Researcher: The binder is a nanobody that covers a largely helical surface, with some adjoining loops, on a peptidoglycan binding domain-containing protein from Alphaproteobacteria.

Target: MQVNAGGNAIKILQRLMQNFGQNLTVDGALGPKTCKIAHELWAQAPDHTVDAYGIARRNYYYQLADRRATSRKYARRRDGGKGGWIRRAEEFISPRFQLTDMEHQQRTASWA

Starting nanobody: EVQLVESGGGLVQAGGSLRLSCVASGITSSRGIYAWYRQPPGNERDWVATIFSDFTTYADSVKGRFTVSRDNAKNTLYLQMNSLEPEDTATYYCWDDFNSIWGQGTLVTVSS

Predicted structure:
Amino acid sequence: MQVNAGGNAIKILQRLMQNFGQNLTVDGALGPKTCKIAHELWAQAPDHTVDAYGIARRNYYYQLADRRATSRKYARRRDGGKGGWIRRAEEFISPRFQLTDMEHQQRTASWA
Amino acid sequence: EVQLVESGGGLVQAGGSLRLSCVASGITSSRGIYAWYRQPPGNERDWVATIFSDFTTYADSVKGRFTVSRDNAKNTLYLQMNSLEPEDTATYYCWDDFNSIWGQGTLVTVSS
């Protein structure tokens, strides 16, 4: 499900935690505070937490492609459709939270 | 390209109510994570509330008094603030995780 346990995956989780009001540093390290907060979030709202993390991971790939033009092909196909990064991220997001084709096209419209 | 514009701030007496709005001027995802933050005068920006689909969560200091909601048809995020206290005085900002953008802020002043 997750990409490897590298710094990017942990930073995505930590940014999500900040968006849910947790006070922590986004440093990419799976330390005691990050582990405690993850346990609390999964216990409190497991289904929402799984979807929220998948959404955060998908959004991270769009943000990465925003700043790295050479990565855009992994997020947007030549025909304008969802690239492999987006499709894989959305496999772990409930269908009702997956982007429509229009939303994806509009999100990537500024990519030359 | 996408911009967030907060409105609805102003001067209000303690115990009063205000509803803040955050309107996106472009296309955002109705399936994203959105949040309100506030920055009291001379202080750092503090998290207030997050909404993700029908899941909402709040800072302890505002639970029971503030309600976050979203109208997808209007592309608008709301913060209903009731039973306002002088400690709620701050500039309120909305955050769109999908586009990774902040609004410009709207000032709320609560007088005793």

Modeller: All the structures and binding effects we discuss are computed, not measured. Numbering runs sequentially along each chain, with no antibody scheme. Each design is compared with the parent sequence, meaning the best one so far.

Researcher: In the binder's CDR1, I33 rests against target A52 and I55. What does I33L do?

Modeller: It is predicted to be neutral, so the parent sequence stays. Leucine lies against target N19 and F20 instead, and CDR3 loses some contacts. One patch of packing seems to be traded for another.

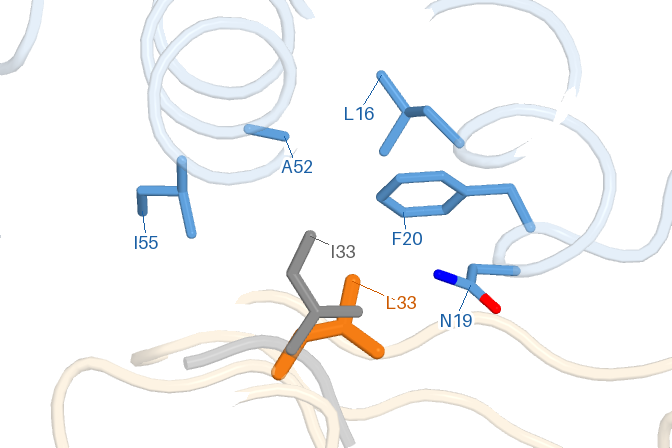
I33L near target N19, F20, A52 and I55, with the old side chain gray, the new one orange and target residues blue. In every panel, a dashed line is a polar contact in that particular model; the text goes by what most predictions agree on, which may be fewer bonds.

Researcher: F52, in CDR2, sits among target H48, D51, A52, I55 and F97. What about F52R?

Modeller: Predicted affinity falls sharply, and the substitution is dropped. No reliable pose emerges, so its contacts are unknown. A long, charged side chain probably suits this largely nonpolar site poorly, despite target D51 nearby.

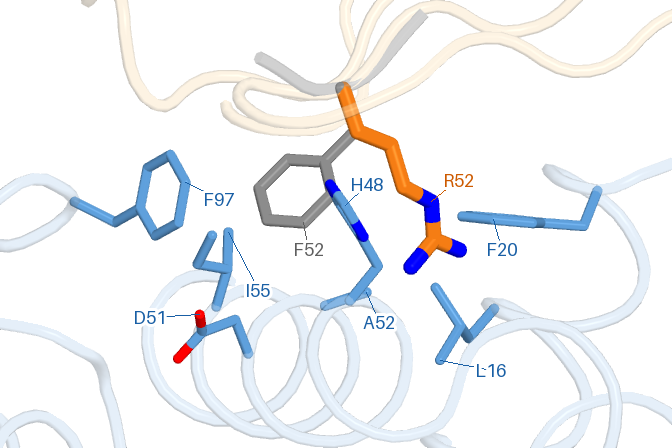
F52R laid onto the earlier design's pose, with target H48, D51, A52, I55 and F97.

Researcher: CDR1's S29 only grazes target L99 and E103. And S29R?

Modeller: The modelled interaction is about the same, and serine stays. Arginine merely brushes target E103, forming no salt bridge, so the added charge apparently finds little use.

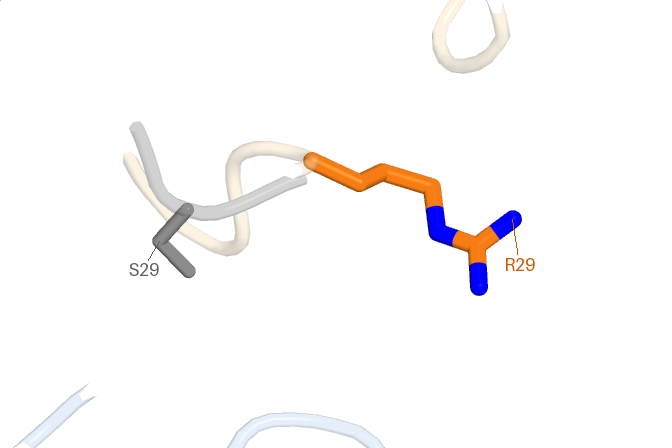
S29R, with the old binder laid onto the new pose and no target residue close enough to draw.

Researcher: Suppose binder F52, with its ring against target H48, I55 and their neighbors, gets the substitution F52P.

Modeller: The calculation is indifferent, and phenylalanine stays. Proline touches only target F20, and two hydrogen bonds elsewhere vanish, while binder R31 gains contacts with target R58, L99 and E103. Those may compensate. The ring looks dispensable, which suggests that arginine's charge or length was the trouble.

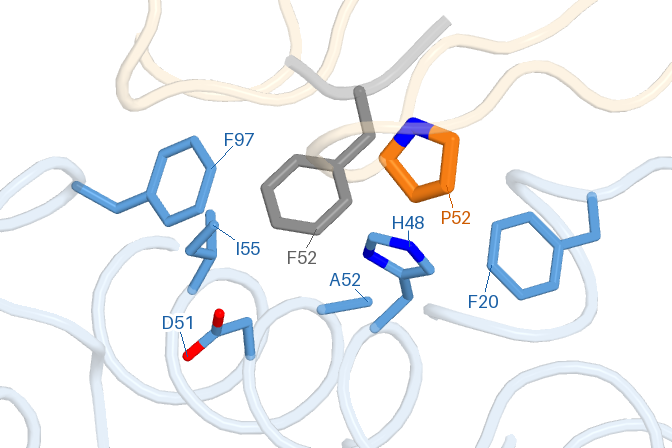
F52P with target F20, H48, A52, I55 and F97.

Researcher: In CDR3, F98 lies against target N59, Y62, L99 and R107. How does F98W fare?

Modeller: Predicted affinity hardly moves, so it is not adopted. Tryptophan keeps those partners except Y62, and neighboring binder residues lose contacts with target Q63. The larger ring seems to add no useful packing.

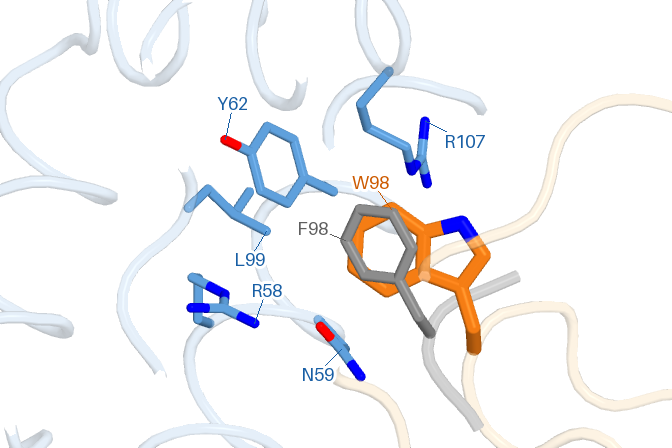
F98W with target N59, Y62, L99 and R107.

Researcher: CDR1's R31 hydrogen-bonds to the backbone of target R96 and Q98, leans on F97 and forms a salt bridge with E103. What happens with R31V?

Modeller: It comes out neutral in the prediction, and arginine stays. Valine retains only the contact with target F97. The polar links may bring little net gain, since their partners can also bond with water.

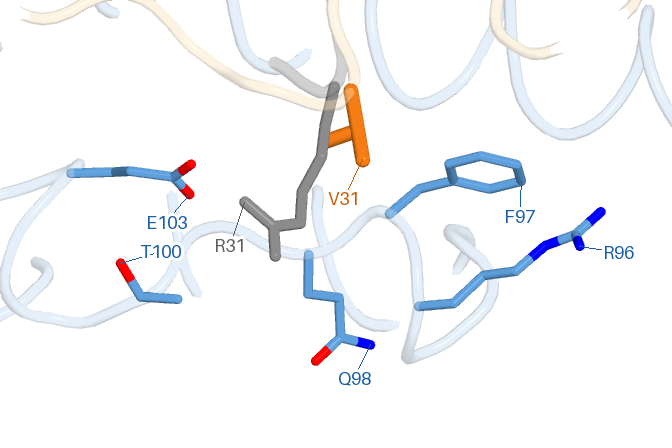
R31V with target R96, F97, Q98 and E103.

Researcher: Next door, binder S30 just reaches target E103. What of S30T?

Modeller: The modelled interaction is essentially unchanged, as is the parent sequence. Threonine has no lasting contact with the target, so this position probably contributes little.

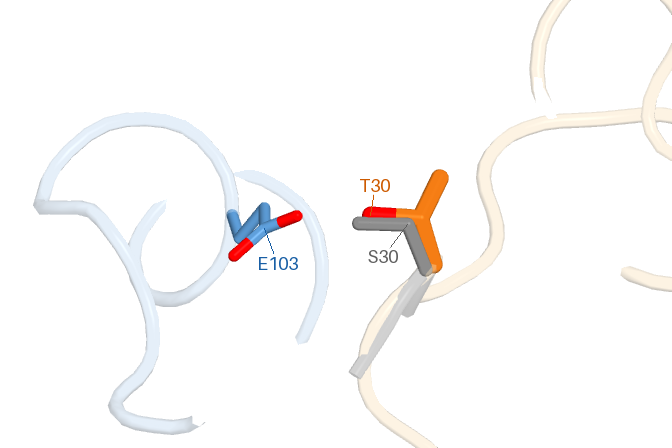
S30T beside target E103.

Researcher: I27, also in CDR1, touches target Q106. Does I27V matter?

Modeller: The calculation has no clear preference, and isoleucine stays. Valine still reaches target Q106, so a slightly shorter branched side chain appears to do the same job.

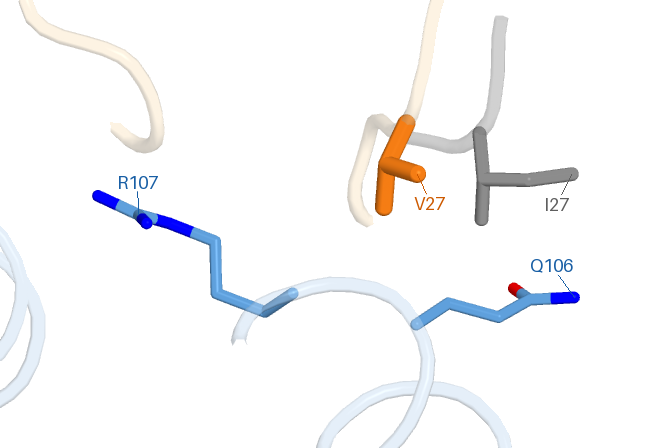
I27V with target Q106 and R107.

Researcher: W95, at the base of CDR3, makes only glancing contact with target N19. And W95H?

Modeller: That is predicted to be neutral and is not kept. Histidine makes no persistent target contact, but there was apparently little to lose.

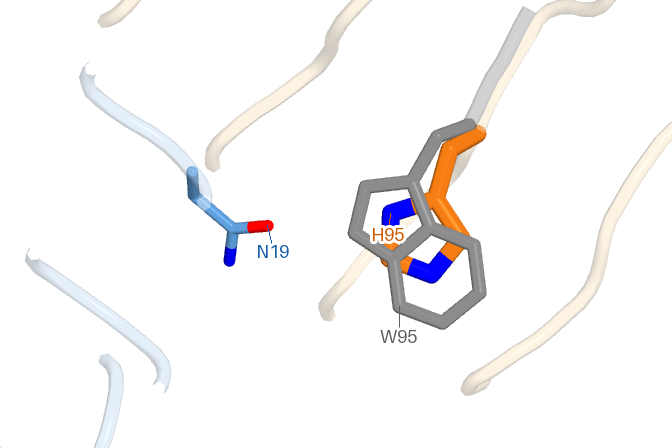
W95H near target N19.

Researcher: CDR3's D97 hydrogen-bonds to target N19 and N59, and through its backbone to Q63. What does D97S do?

Modeller: Predicted affinity rises, and D97S enters the parent sequence. Serine makes just a backbone hydrogen bond to target N59. Binder I33 now also meets target F20, and binder W95 settles against target N19, although binder F98 loses target N59. Burying a carboxylate among neutral amides may have cost more than its hydrogen bonds repaid.

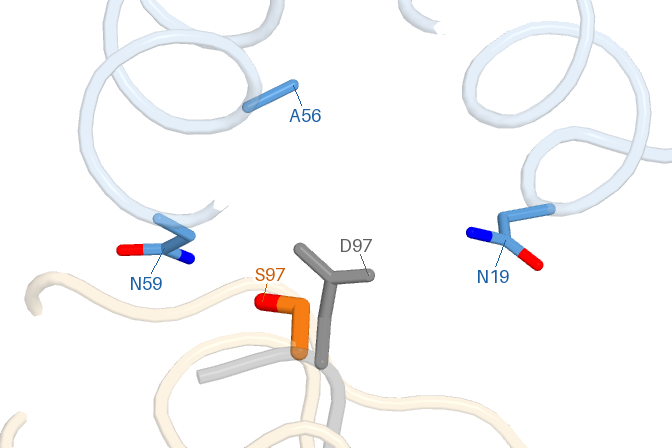
D97S with target N19, A56 and N59.

Researcher: On that parent sequence, CDR2's F55 nestles against target F20, A45 and H48. What about F55Y?

Modeller: Predicted affinity holds level, so phenylalanine stays. Tyrosine has the same three partners, suggesting that the ring does the work and the hydroxyl adds little.

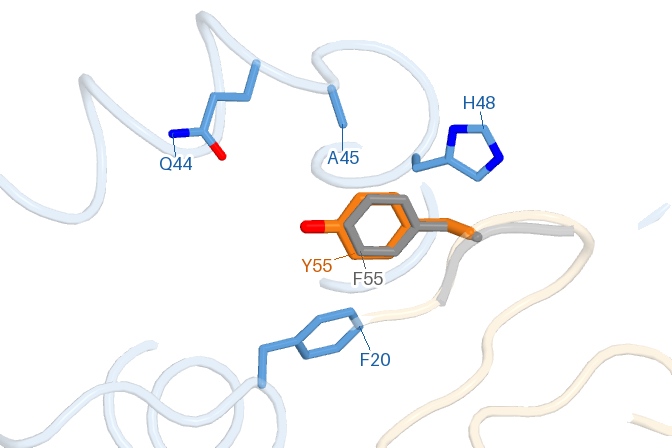
F55Y with target F20, A45 and H48.

Researcher: Binder S29 now skims only target E103. How does S29G compare?

Modeller: It makes no real difference to the calculation and is set aside. Glycine has no stable target contact. With serine, arginine and glycine performing alike, the position looks peripheral.

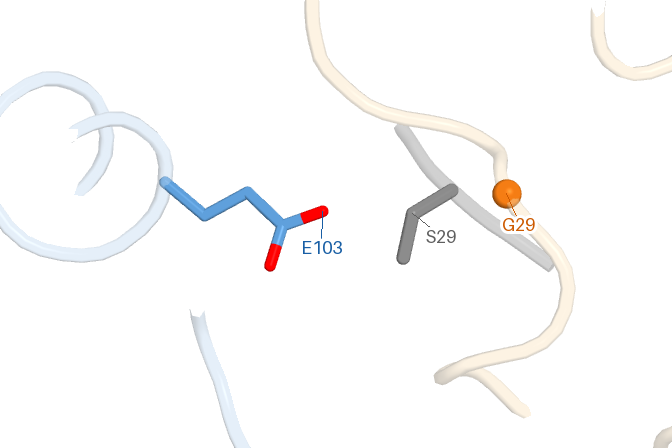
S29G near target E103.

Researcher: Binder F98 currently contacts target L99 and R107. What happens with F98L?

Modeller: The modelled interaction gets much stronger, and F98L joins D97S in the parent sequence. Leucine fits against target N59, Y62, L99 and R107, with a backbone hydrogen bond to R107. Binder S97 gains another hydrogen bond to target N59, while the framework's Y37 loses one to target N19. A smaller, branched side chain probably seats better here than a flat ring, though tryptophan was tried only before D97S.

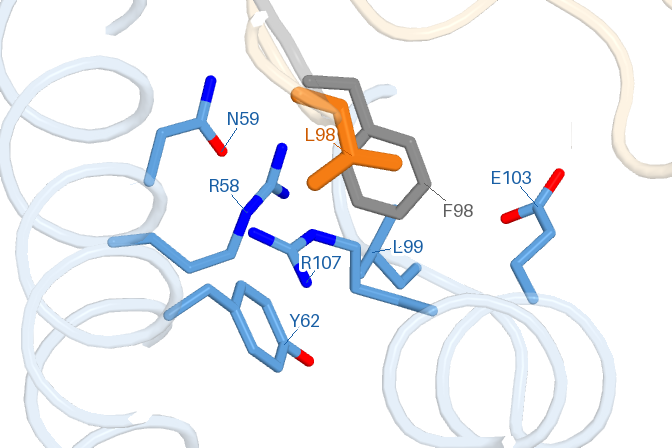
F98L with target N59, Y62, L99 and R107.

Researcher: CDR2's T50 hydrogen-bonds to the backbone of target N19 and touches F20. What about T50P?

Modeller: The calculation strongly disfavors it, so threonine stays. Proline touches target N19 and F20 but cannot donate the hydrogen bond. Binder I33 also loses target F20 and A52, and binder I27 loses target E103, although binder Y37 regains its bond to target N19. The missing hydroxyl, a distorted strand or both could be responsible.

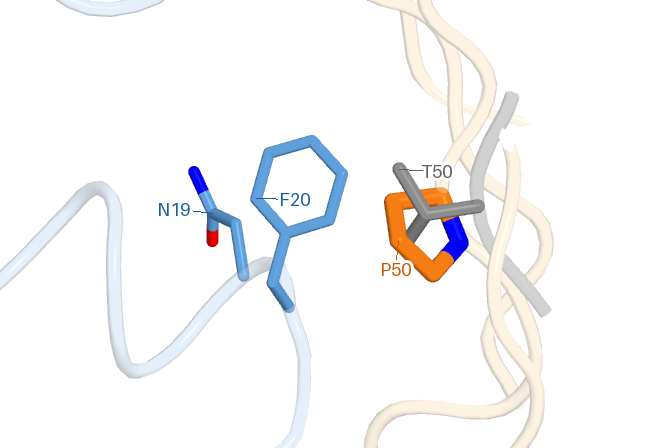
T50P with target N19 and F20.

Researcher: Binder I27 now lies along target M102, E103 and Q106. How does I27F do?

Modeller: It is predicted to be deleterious and is not kept. The ring contacts target E103, Q106 and R107 but leaves M102. Since valine was tolerated earlier, this spot may suit a compact aliphatic side chain better than a bulky ring.

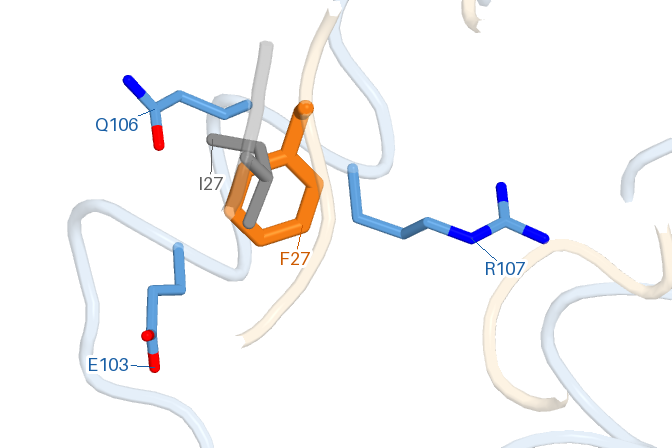
I27F, with the old binder laid onto the new pose, beside target E103, Q106 and R107.

Researcher: CDR3's S100 sits against target Q63. And S100N?

Modeller: Predicted affinity is about level, and serine stays. Asparagine still touches target Q63, while binder S97 loses its backbone hydrogen bond to target N59. Either small polar residue seems adequate.

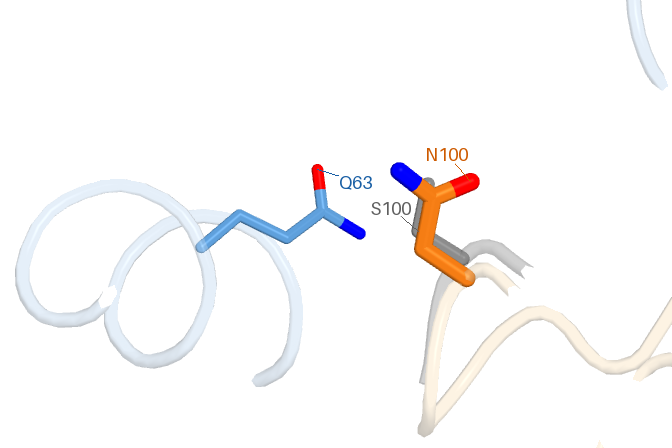
S100N beside target Q63.

Researcher: Which design is best overall?

Modeller: D97S+F98L, which the calculation favors far above the start and models with a confident interface.

Its sequence: EVQLVESGGGLVQAGGSLRLSCVASGITSSRGIYAWYRQPPGNERDWVATIFSDFTTYADSVKGRFTVSRDNAKNTLYLQMNSLEPEDTATYYCWDSLNSIWGQGTLVTVSS

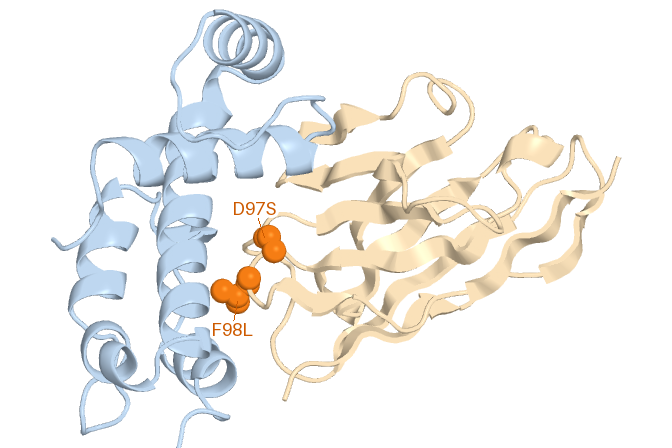
The whole final complex, with the target pale blue, the binder pale orange and the side chains that differ from the start as orange spheres.

Researcher: So what does this target want from a binder?

Modeller: In CDR3, the predictions favor small, uncharged serine over aspartate at 97, facing target N59. They favor leucine over phenylalanine at 98, among target N59, Y62, L99 and R107. They also favor keeping threonine at 50, bonded to the backbone of target N19, and a compact aliphatic residue at 27, by target Q106.

Binder I33, W47, F52 and F55 form a nonpolar cover around target F20, with leucine tolerated at 33, proline at 52 and tyrosine at 55. The substitutions tried at binder positions 29, 30, 31, 95 and 100 make little predicted difference. What the predictions say to avoid is phenylalanine at 27 and, above all, proline at 50 and arginine at 52.